What makes a binder fit the HTH arsR-type domain protein of Exiguobacterium

The target is the HTH arsR-type domain-containing protein from Exiguobacterium: MDSRHTEEQADLLALQKFQHNFENSLKSSIIYLLRDGALTIGELEQRIDQSHGQILEQLQELIEDGLVIQQMSEKVHGLAYYLTAPAEDLVRQFKESIRWSKQHIRY
The binder begins as this 80-residue minibinder, the first parent: MKSKAERFAEYMVKHSDDEELREAIRKVLRYAKTDKEARDLLARVYLFYTYGLGLPGFEESLERLKEDMKKFVARKEAAQ

This is the structural model for those sequences.
């Protein structure tokens, strides 16, 4: 059973409740998914229910904003995406928001 | 060319109702061209307001960010 994927999807939904618009919701999901290390766009597509083009567009904006770095990775034979230091600081806040949301949904 | 974080910082200095925040940002801005830690602090301000506003704990995190900015400025001023 893949309880990590189920829990991760619930985490993403909880985080999305606090975002003001779709683009910030998608960007926040991408930032959160990158919390444990680099992912390719294919890996992001497996974990976010959005099109390749929508995810790529938001990744490019995150790179322009200094939140994400795109690098060629020989390990995955392609482009991988990493968080920058300022973005890692934001992940802590996202985790707190997820924790708060889970506590307020009927425990 | 100024980053989005630098432009946002200048906007906040002019428009924020939080006098403590304005002063902290103004002082960090003095070092933005020469100090990566200053640029990272300004990036944190921009990112918190862009993605963190409205999240639980935003105000507590903002107070911590203000403290980090003040500590940075104090270190730079002590080195002069």
């Amino acid at each position: 059973m893949d309880s990590r994927h189920t829990e991760e999807q619930a985490d993403l939904l909880a985080l999305q409740k606090f975002q003001h618009n779709f683009e910030n919701s998608l960007k926040s999901s991408i930032i959160y998914l990158l919390r444990d290390g680099a992912l390719t766009i294919g890996e992001l597509e497996q974990r976010i229910d959005q099109s390749h083009g929508q995810i790529l567009e938001q990744l490019q904006e995150l790179i322009e904003d200094g939140l994400v770095i795109q690098q060629m990775s020989e390990k995955v034979h392609g482009l991988a995406y990493y968080l920058t230091a300022p973005a890692e600081d934001l992940v802590r806040q996202f985790k707190e928001s997820i924790r708060w949301s889970k506590q307020h949904i009927r425990y | 060319m100024k980053s989005k974080a630098e432009r946002f910082a200048e906007y906040m200095v002019k428009h924020s109702d939080d006098e403590e925040l304005r002063e902290a940002i103004r002082k960090v801005l003095r070092y933005a061209k020469t100090d990566k830690e200053a640029r990272d602090l300004l990036a944190r301000v921009y990112l918190f307001y862009t993605y963190g506003l409205g999240l639980p704990g935003f105000e507590e995190s903002l107070e911590r960010l203000k403290e980090d900015m003040k500590k940075f400025v104090a270190r730079k001023e002590a080195a002069q």

Both the structures and the effects described here come from computation, not from experiments.

Might the Y46L variant be expected to bind the target more poorly? Yes, poorer binding is expected, so the parent stays as it is. Binder residue 46 sits in helix 3, and the swap trades a tyrosine, which is aromatic and can hydrogen-bond, for a purely greasy leucine. Neither version settles into a pose firm enough to show its contacts, so the loss of that polar group is only a possible reason.

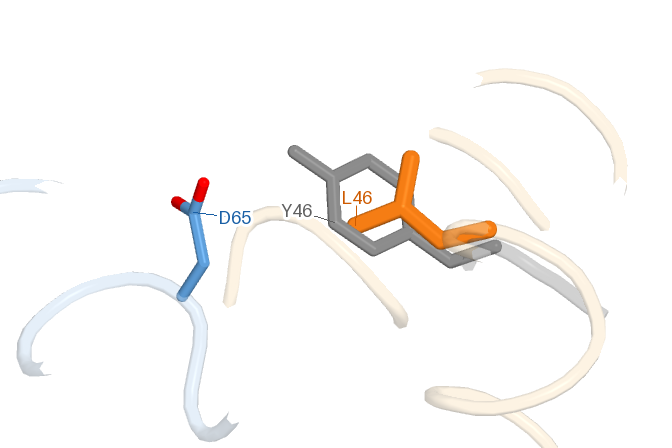
Close-up of Y46L, with the old side chain in gray, the new one in orange and target residue D65 in blue. These views use one predicted model apiece and draw its polar contacts as dashes; the text counts only contacts that most of the models share.

Tighter or looser binding after Y51L? Looser, by prediction, and the parent is kept. This swap is also in helix 3 of the binder, and it again removes an aromatic ring and its hydroxyl. Leucine keeps some grease but offers a smaller surface and no hydrogen bond. That may be the cost, though no dependable contacts are available before or after to confirm it.

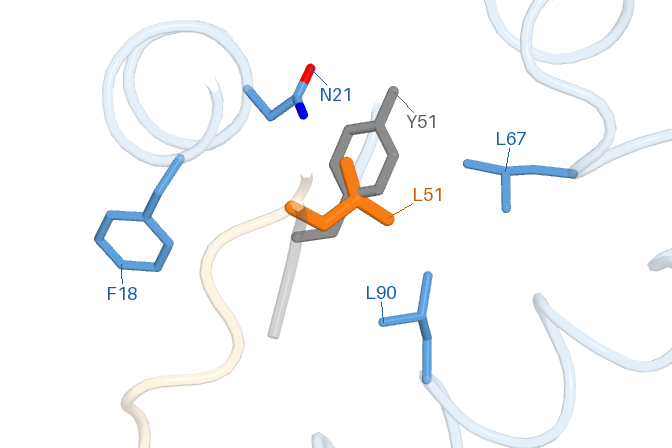
Close-up of Y51L, with the old binder laid onto the new pose, near target residues F18, N21, L67 and L90.

Is P56I likely to make the binder stickier toward the target? No, it is likely less sticky, and the parent carries on unchanged. Binder residue 56 lies in the loop between helices 3 and 4. Proline is rigid and isoleucine is not, so the loop may hold its shape less well. The modelled poses are too uncertain to say what the residue touches in either version.

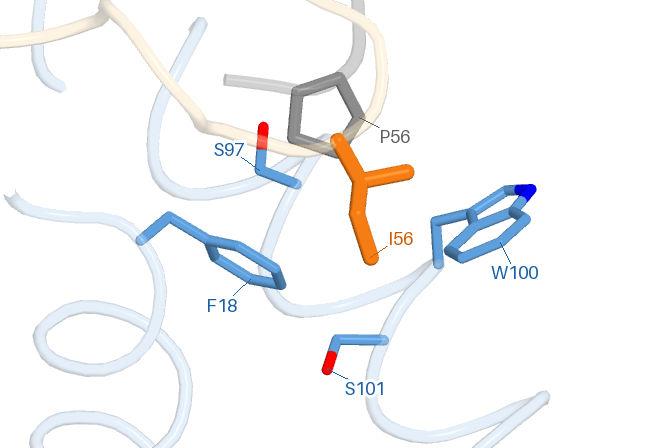
Close-up of P56I, with target residues F18, W100, S101 and H-free side chains omitted.

Is this binder improved by R64E? It appears not; binding is predicted to worsen, and the swap is dropped. Binder residue 64, in helix 4, goes from positive to negative, so whatever it could attract on the target it would now tend to repel. That is a reasonable suspicion rather than a finding, because the contacts cannot be read with confidence on either side of the swap.

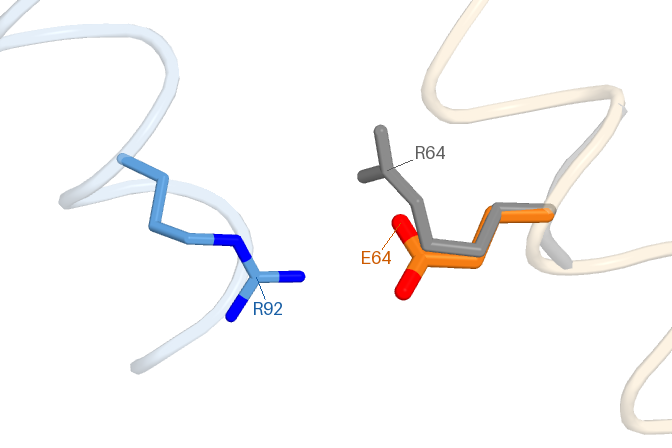
Close-up of R64E, with the old binder laid onto the new pose, near target residue R92.

Might the P56N variant be expected to bind the target more poorly? Yes, poorer binding is expected, and the parent keeps its proline. This returns to the binder's loop with a polar side chain in place of a greasy one. Asparagine, like isoleucine, lacks proline's rigid ring, which may be what the two variants have in common. Again, no reliable contacts exist to test the idea.

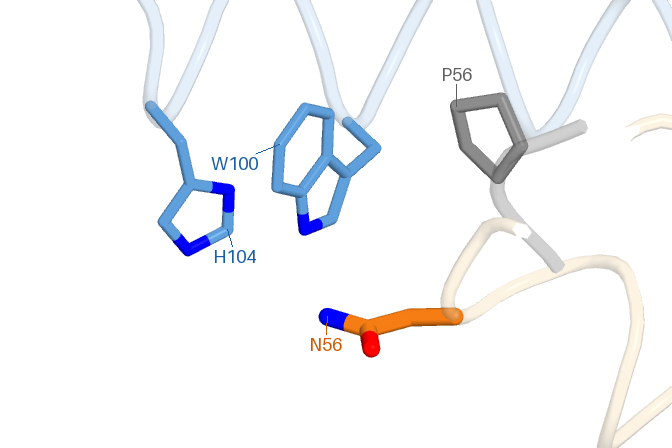
Close-up of P56N, with the old binder laid onto the new pose, near target residues W100 and H104.

Tighter or looser binding after L55I? Looser, according to the prediction, so L55 stays. The binder's residue 55 is the loop neighbor of P56. Leucine and isoleucine are equally greasy and nearly equal in size, but they branch at different points, so shape is the likeliest difference. The uncertain poses leave that unproven.

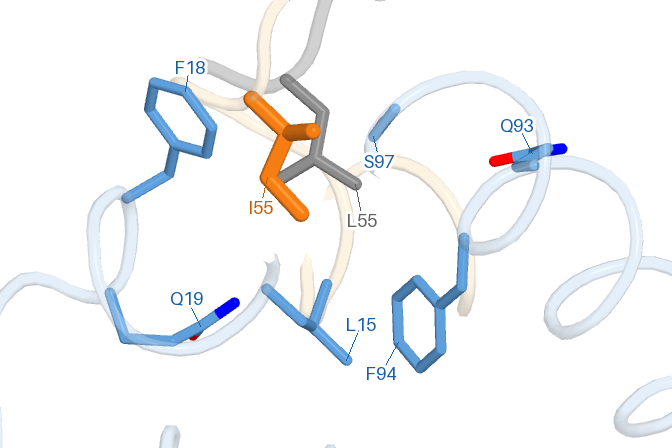
Close-up of L55I, with target residues L15, F18, Q19, Q93, F94 and S97.

Is T50K likely to make the binder stickier toward the target? Yes, it is likely stickier, and the variant becomes the new parent. Binder residue 50 is in helix 3. The parent's T50 has no contacts that can be trusted, whereas K50 is modelled in a salt bridge with the target's D65. A positive side chain opposite an acid is a plausible source of the gain.

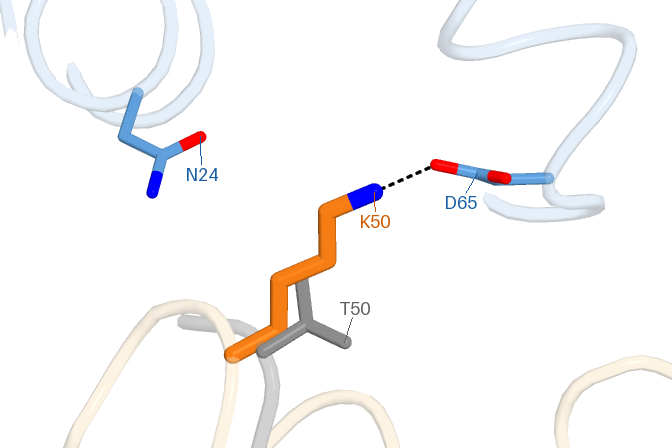
Close-up of T50K, with target residues N24 and D65.

Is this binder improved by L47A? It appears so: tighter binding is predicted, and this variant, with K50 still in place, is the next parent. In helix 3, both L47 and the smaller A47 rest against the target's L67. Around the swap, the binder's Y46 now lies against D65, and F48 shifts from Q93 to D89 and L90, while the backbone of P56 gives up a hydrogen bond to S97. Less bulk at 47 may let the neighbors settle differently.

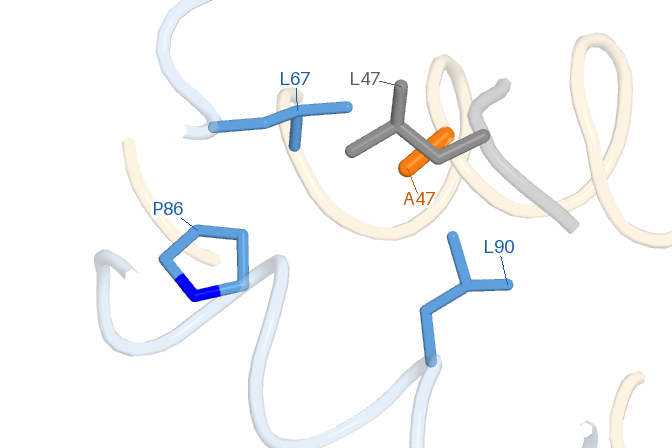
Close-up of L47A, with target residues L67, P86 and L90.

Might the Y46M variant be expected to bind the target more poorly? No; binding should be similar, so the parent is not replaced. In this parent, Y46 both hydrogen-bonds to the target's D65 and lies against it. M46 keeps the touch but cannot make that side-chain hydrogen bond. Elsewhere, the binder's K4 comes to rest on the target's E64, and K50 is no longer close to the like-charged K27. Those changes may offset the lost bond.

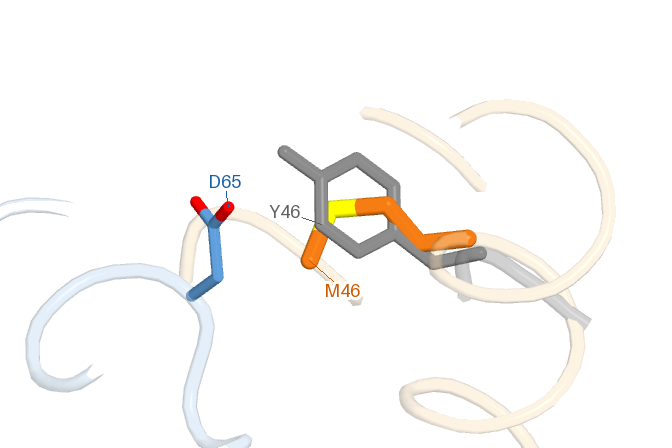
Close-up of Y46M, with target residue D65.

Tighter or looser binding after F48L? Neither, really; the prediction is about level, and F48 remains. In helix 3, the binder's phenylalanine sits against D89 and L90 of the target, while the smaller leucine makes only slight contact with Q93. The binder's Y51 also loses its touch on F94, and L55 its touch on S97. With so much contact gone, a poorer result would be no surprise, and the contacts do not explain why it stays level.

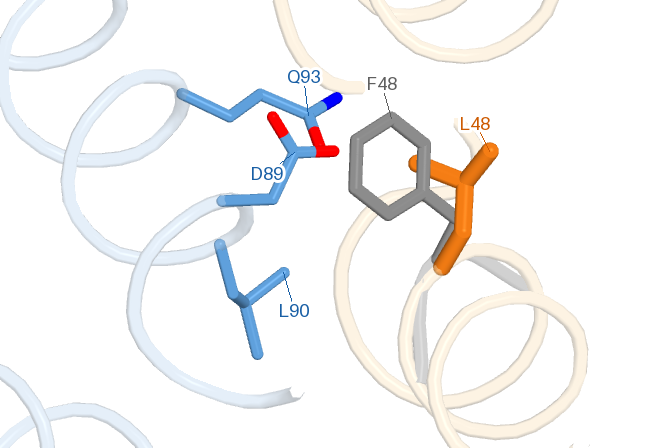
Close-up of F48L, with target residues D89, L90 and Q93.

Is E60R likely to make the binder stickier toward the target? Yes, it is likely stickier, and R60 joins the parent. In helix 4, E60 has no lasting contact with the target, but R60 forms a modelled salt bridge with the target's E96. The binder's R64 gains one to the same acid, and P56's backbone regains its hydrogen bond to S97, though K4 lets go of E64. Replacing a negative charge with a positive one near an acid probably helps.

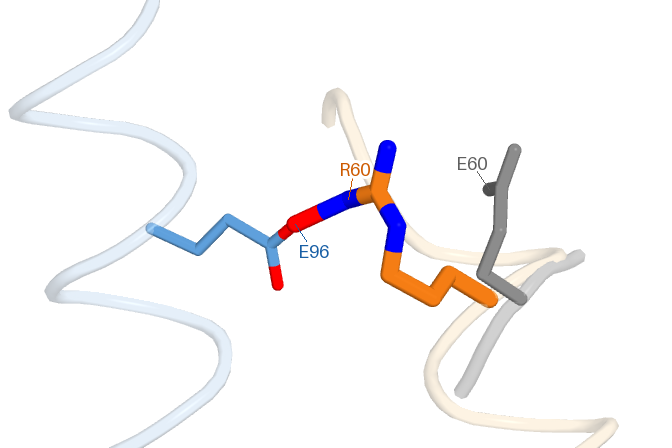
Close-up of E60R, with target residue E96.

Is this binder improved by K50T? It appears not; nothing much changes in the prediction, and K50 is retained. This swap restores the residue the first parent had. The salt bridge from K50 to the target's D65 disappears, and T50's backbone hydrogen-bonds to N24 instead. One polar contact replaces another, which may be why the loss goes almost unnoticed in this parent.

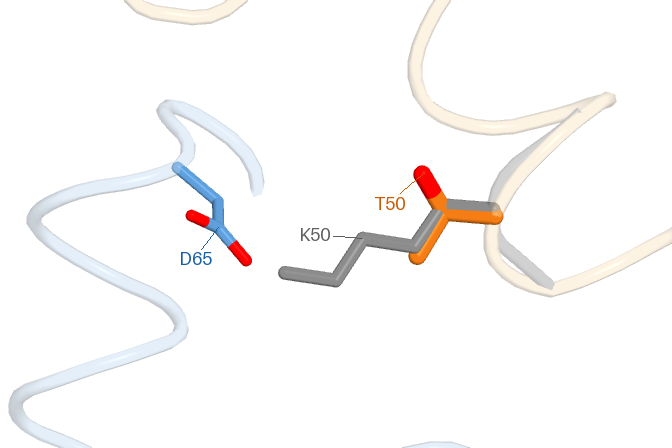
Close-up of K50T, with target residue D65.

Might the A43I variant be expected to bind the target more poorly? No; it should bind better, and by a large margin, so I43 enters the parent. Here in helix 3, A43 reaches only P86 of the target, while I43 covers both G66 and P86. The binder's K4 regains its salt bridge with E64, R60 loses its own with E96, and R64 comes near the like-charged R92. The larger greasy surface is a likely contributor.

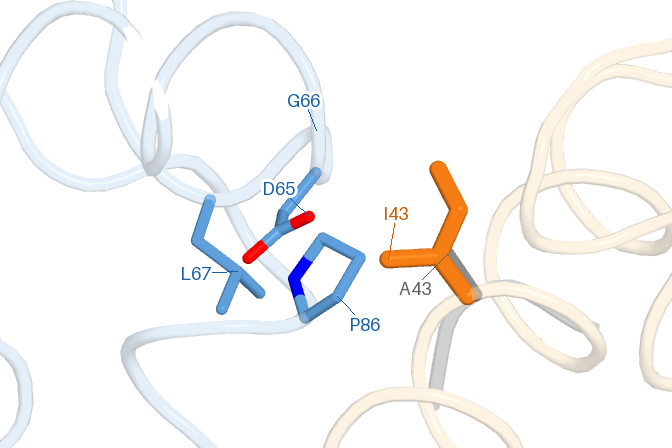
Close-up of A43I, with target residues D65, G66, L67 and P86.

Tighter or looser binding after I43L? Looser, by prediction, so isoleucine stays. L43 still touches the target's G66 and P86 and even adds L67. But the binder's K4 loses its salt bridge with E64, and Y46 loses its hydrogen bond to D65, while K50 moves away from K27. Leucine is as greasy as isoleucine but shaped differently, so more contact at 43 may come at the expense of polar contacts nearby.

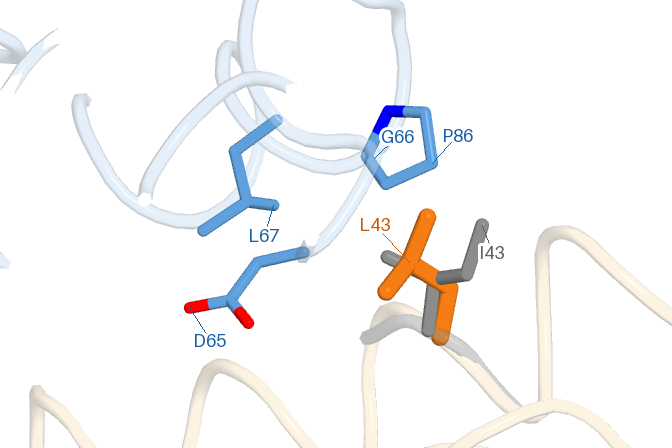
Close-up of I43L, with target residues D65, G66, L67 and P86.

Is Y46L likely to make the binder stickier toward the target? No, it is likely unchanged, and Y46 is kept. The same swap was predicted to hurt the first parent. Here L46 still lies against the target's D65 but drops the hydrogen bond. The binder's I43 picks up L67, K50 rests on D65, and Y51 trades F94 for L62, while R64 loses its salt bridge with E96. These gains and losses may roughly cancel.

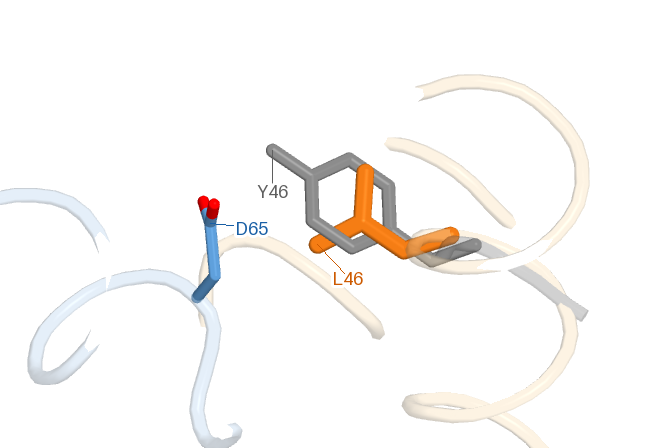
Close-up of Y46L in the newer parent, with target residue D65.

Is this binder improved by Y46M? It appears not; the prediction hardly moves, and the parent stands. As before, M46 keeps its touch on the target's D65 without the hydrogen bond, and K50 is no longer near K27. Methionine's long, greasy side chain seems able to fill the place, and the relief of one repulsion may help make up for the missing bond.

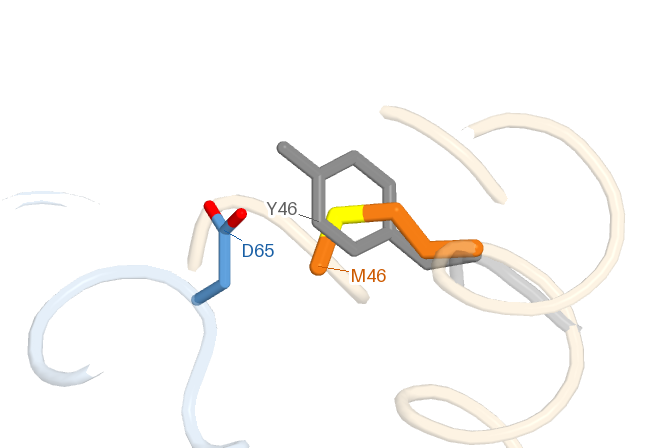
Close-up of Y46M in the newer parent, with target residue D65.

Might the F48L variant be expected to bind the target more poorly? No; binding should be similar, and the parent is unchanged. In this parent, F48 only grazes the target's Q93, and L48 grazes L90 as well as Q93. Meanwhile the salt bridge to E96 passes from the binder's R64 to its R60. A side chain with so little contact has little to lose.

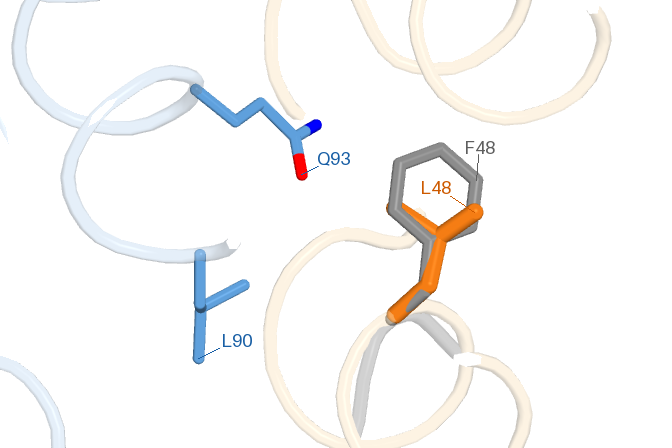
Close-up of F48L in the newer parent, with target residues L90 and Q93.

Tighter or looser binding after M12Q? Neither, really, as far as the prediction shows, so M12 stays. Binder residue 12 is in helix 1, and neither the greasy methionine nor the polar glutamine keeps any lasting contact with the target. A swap away from the interface would be expected to matter little.

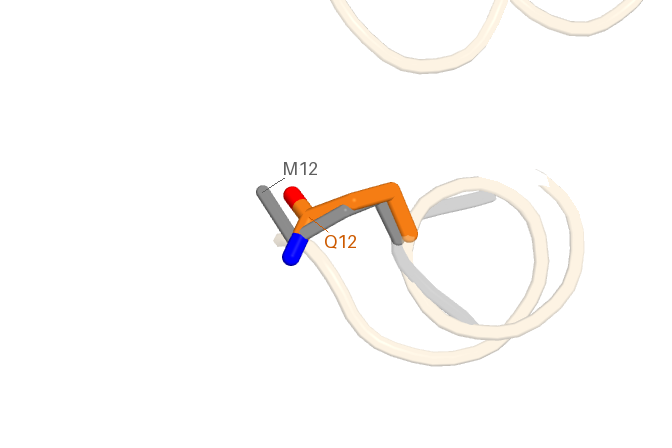
Close-up of M12Q, with no target residue close enough to be drawn.

Is F48M likely to make the binder stickier toward the target? No, it is likely unchanged, and F48 is retained. M48 lightly meets the target's L90 and Q93, where F48 meets only Q93. The binder's L55 gains a touch on Q93 and R60 a salt bridge with E96, but P56's backbone loses its hydrogen bond to S97. As with leucine, the contact at 48 is slight either way.

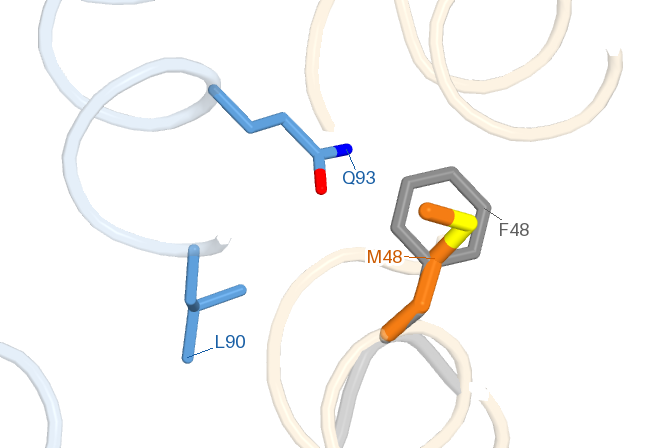
Close-up of F48M, with target residues L90 and Q93.

The overall best is therefore the parent carrying T50K + L47A + E60R + A43I, predicted to bind far better than the starting design: MKSKAERFAEYMVKHSDDEELREAIRKVLRYAKTDKEARDLLIRVYAFYKYGLGLPGFERSLERLKEDMKKFVARKEAAQ

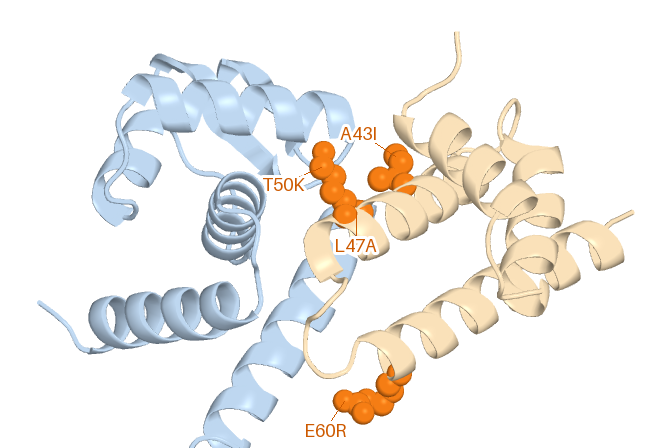
The whole final complex, with the target in pale blue, the binder in pale orange and the side chains that differ from the start as orange spheres.

What does this target want from a binder? The predictions favor a helix 3 that sets grease against G66, L67 and P86 of the target and positive charge near its acids. Position 43 wants isoleucine: alanine is smaller and leucine shaped differently, and both are predicted to do worse. Position 47 favors a small alanine over leucine. Lysine at 50 can pair with D65, but its benefit depends on the parent, since threonine does about as well later on. Y51 touches N24, K27, L67, L90 and F94 and hydrogen-bonds to D65, so its aromatic, polar side chain is worth keeping.

In the loop, the predictions favor L55, which meets F18, F94 and S97, and P56, which meets F18, S97 and W100. In helix 4, positive charge suits the area around E96: R64 holds the salt bridge in the final model, and R60 can take it over in some variants. R44 and K4, never swapped here, are also modelled in salt bridges, R44 with D89 and K4 with E64 and D65.

Some positions are forgiving. Residue 48 accepts phenylalanine, leucine or methionine, and residue 46 accepts tyrosine, methionine or leucine in the later parents, though leucine there looked harmful at first. What the predictions advise against is a negative charge at 64, a replacement for the loop's leucine or proline, and the assumption that more contacts always mean tighter binding.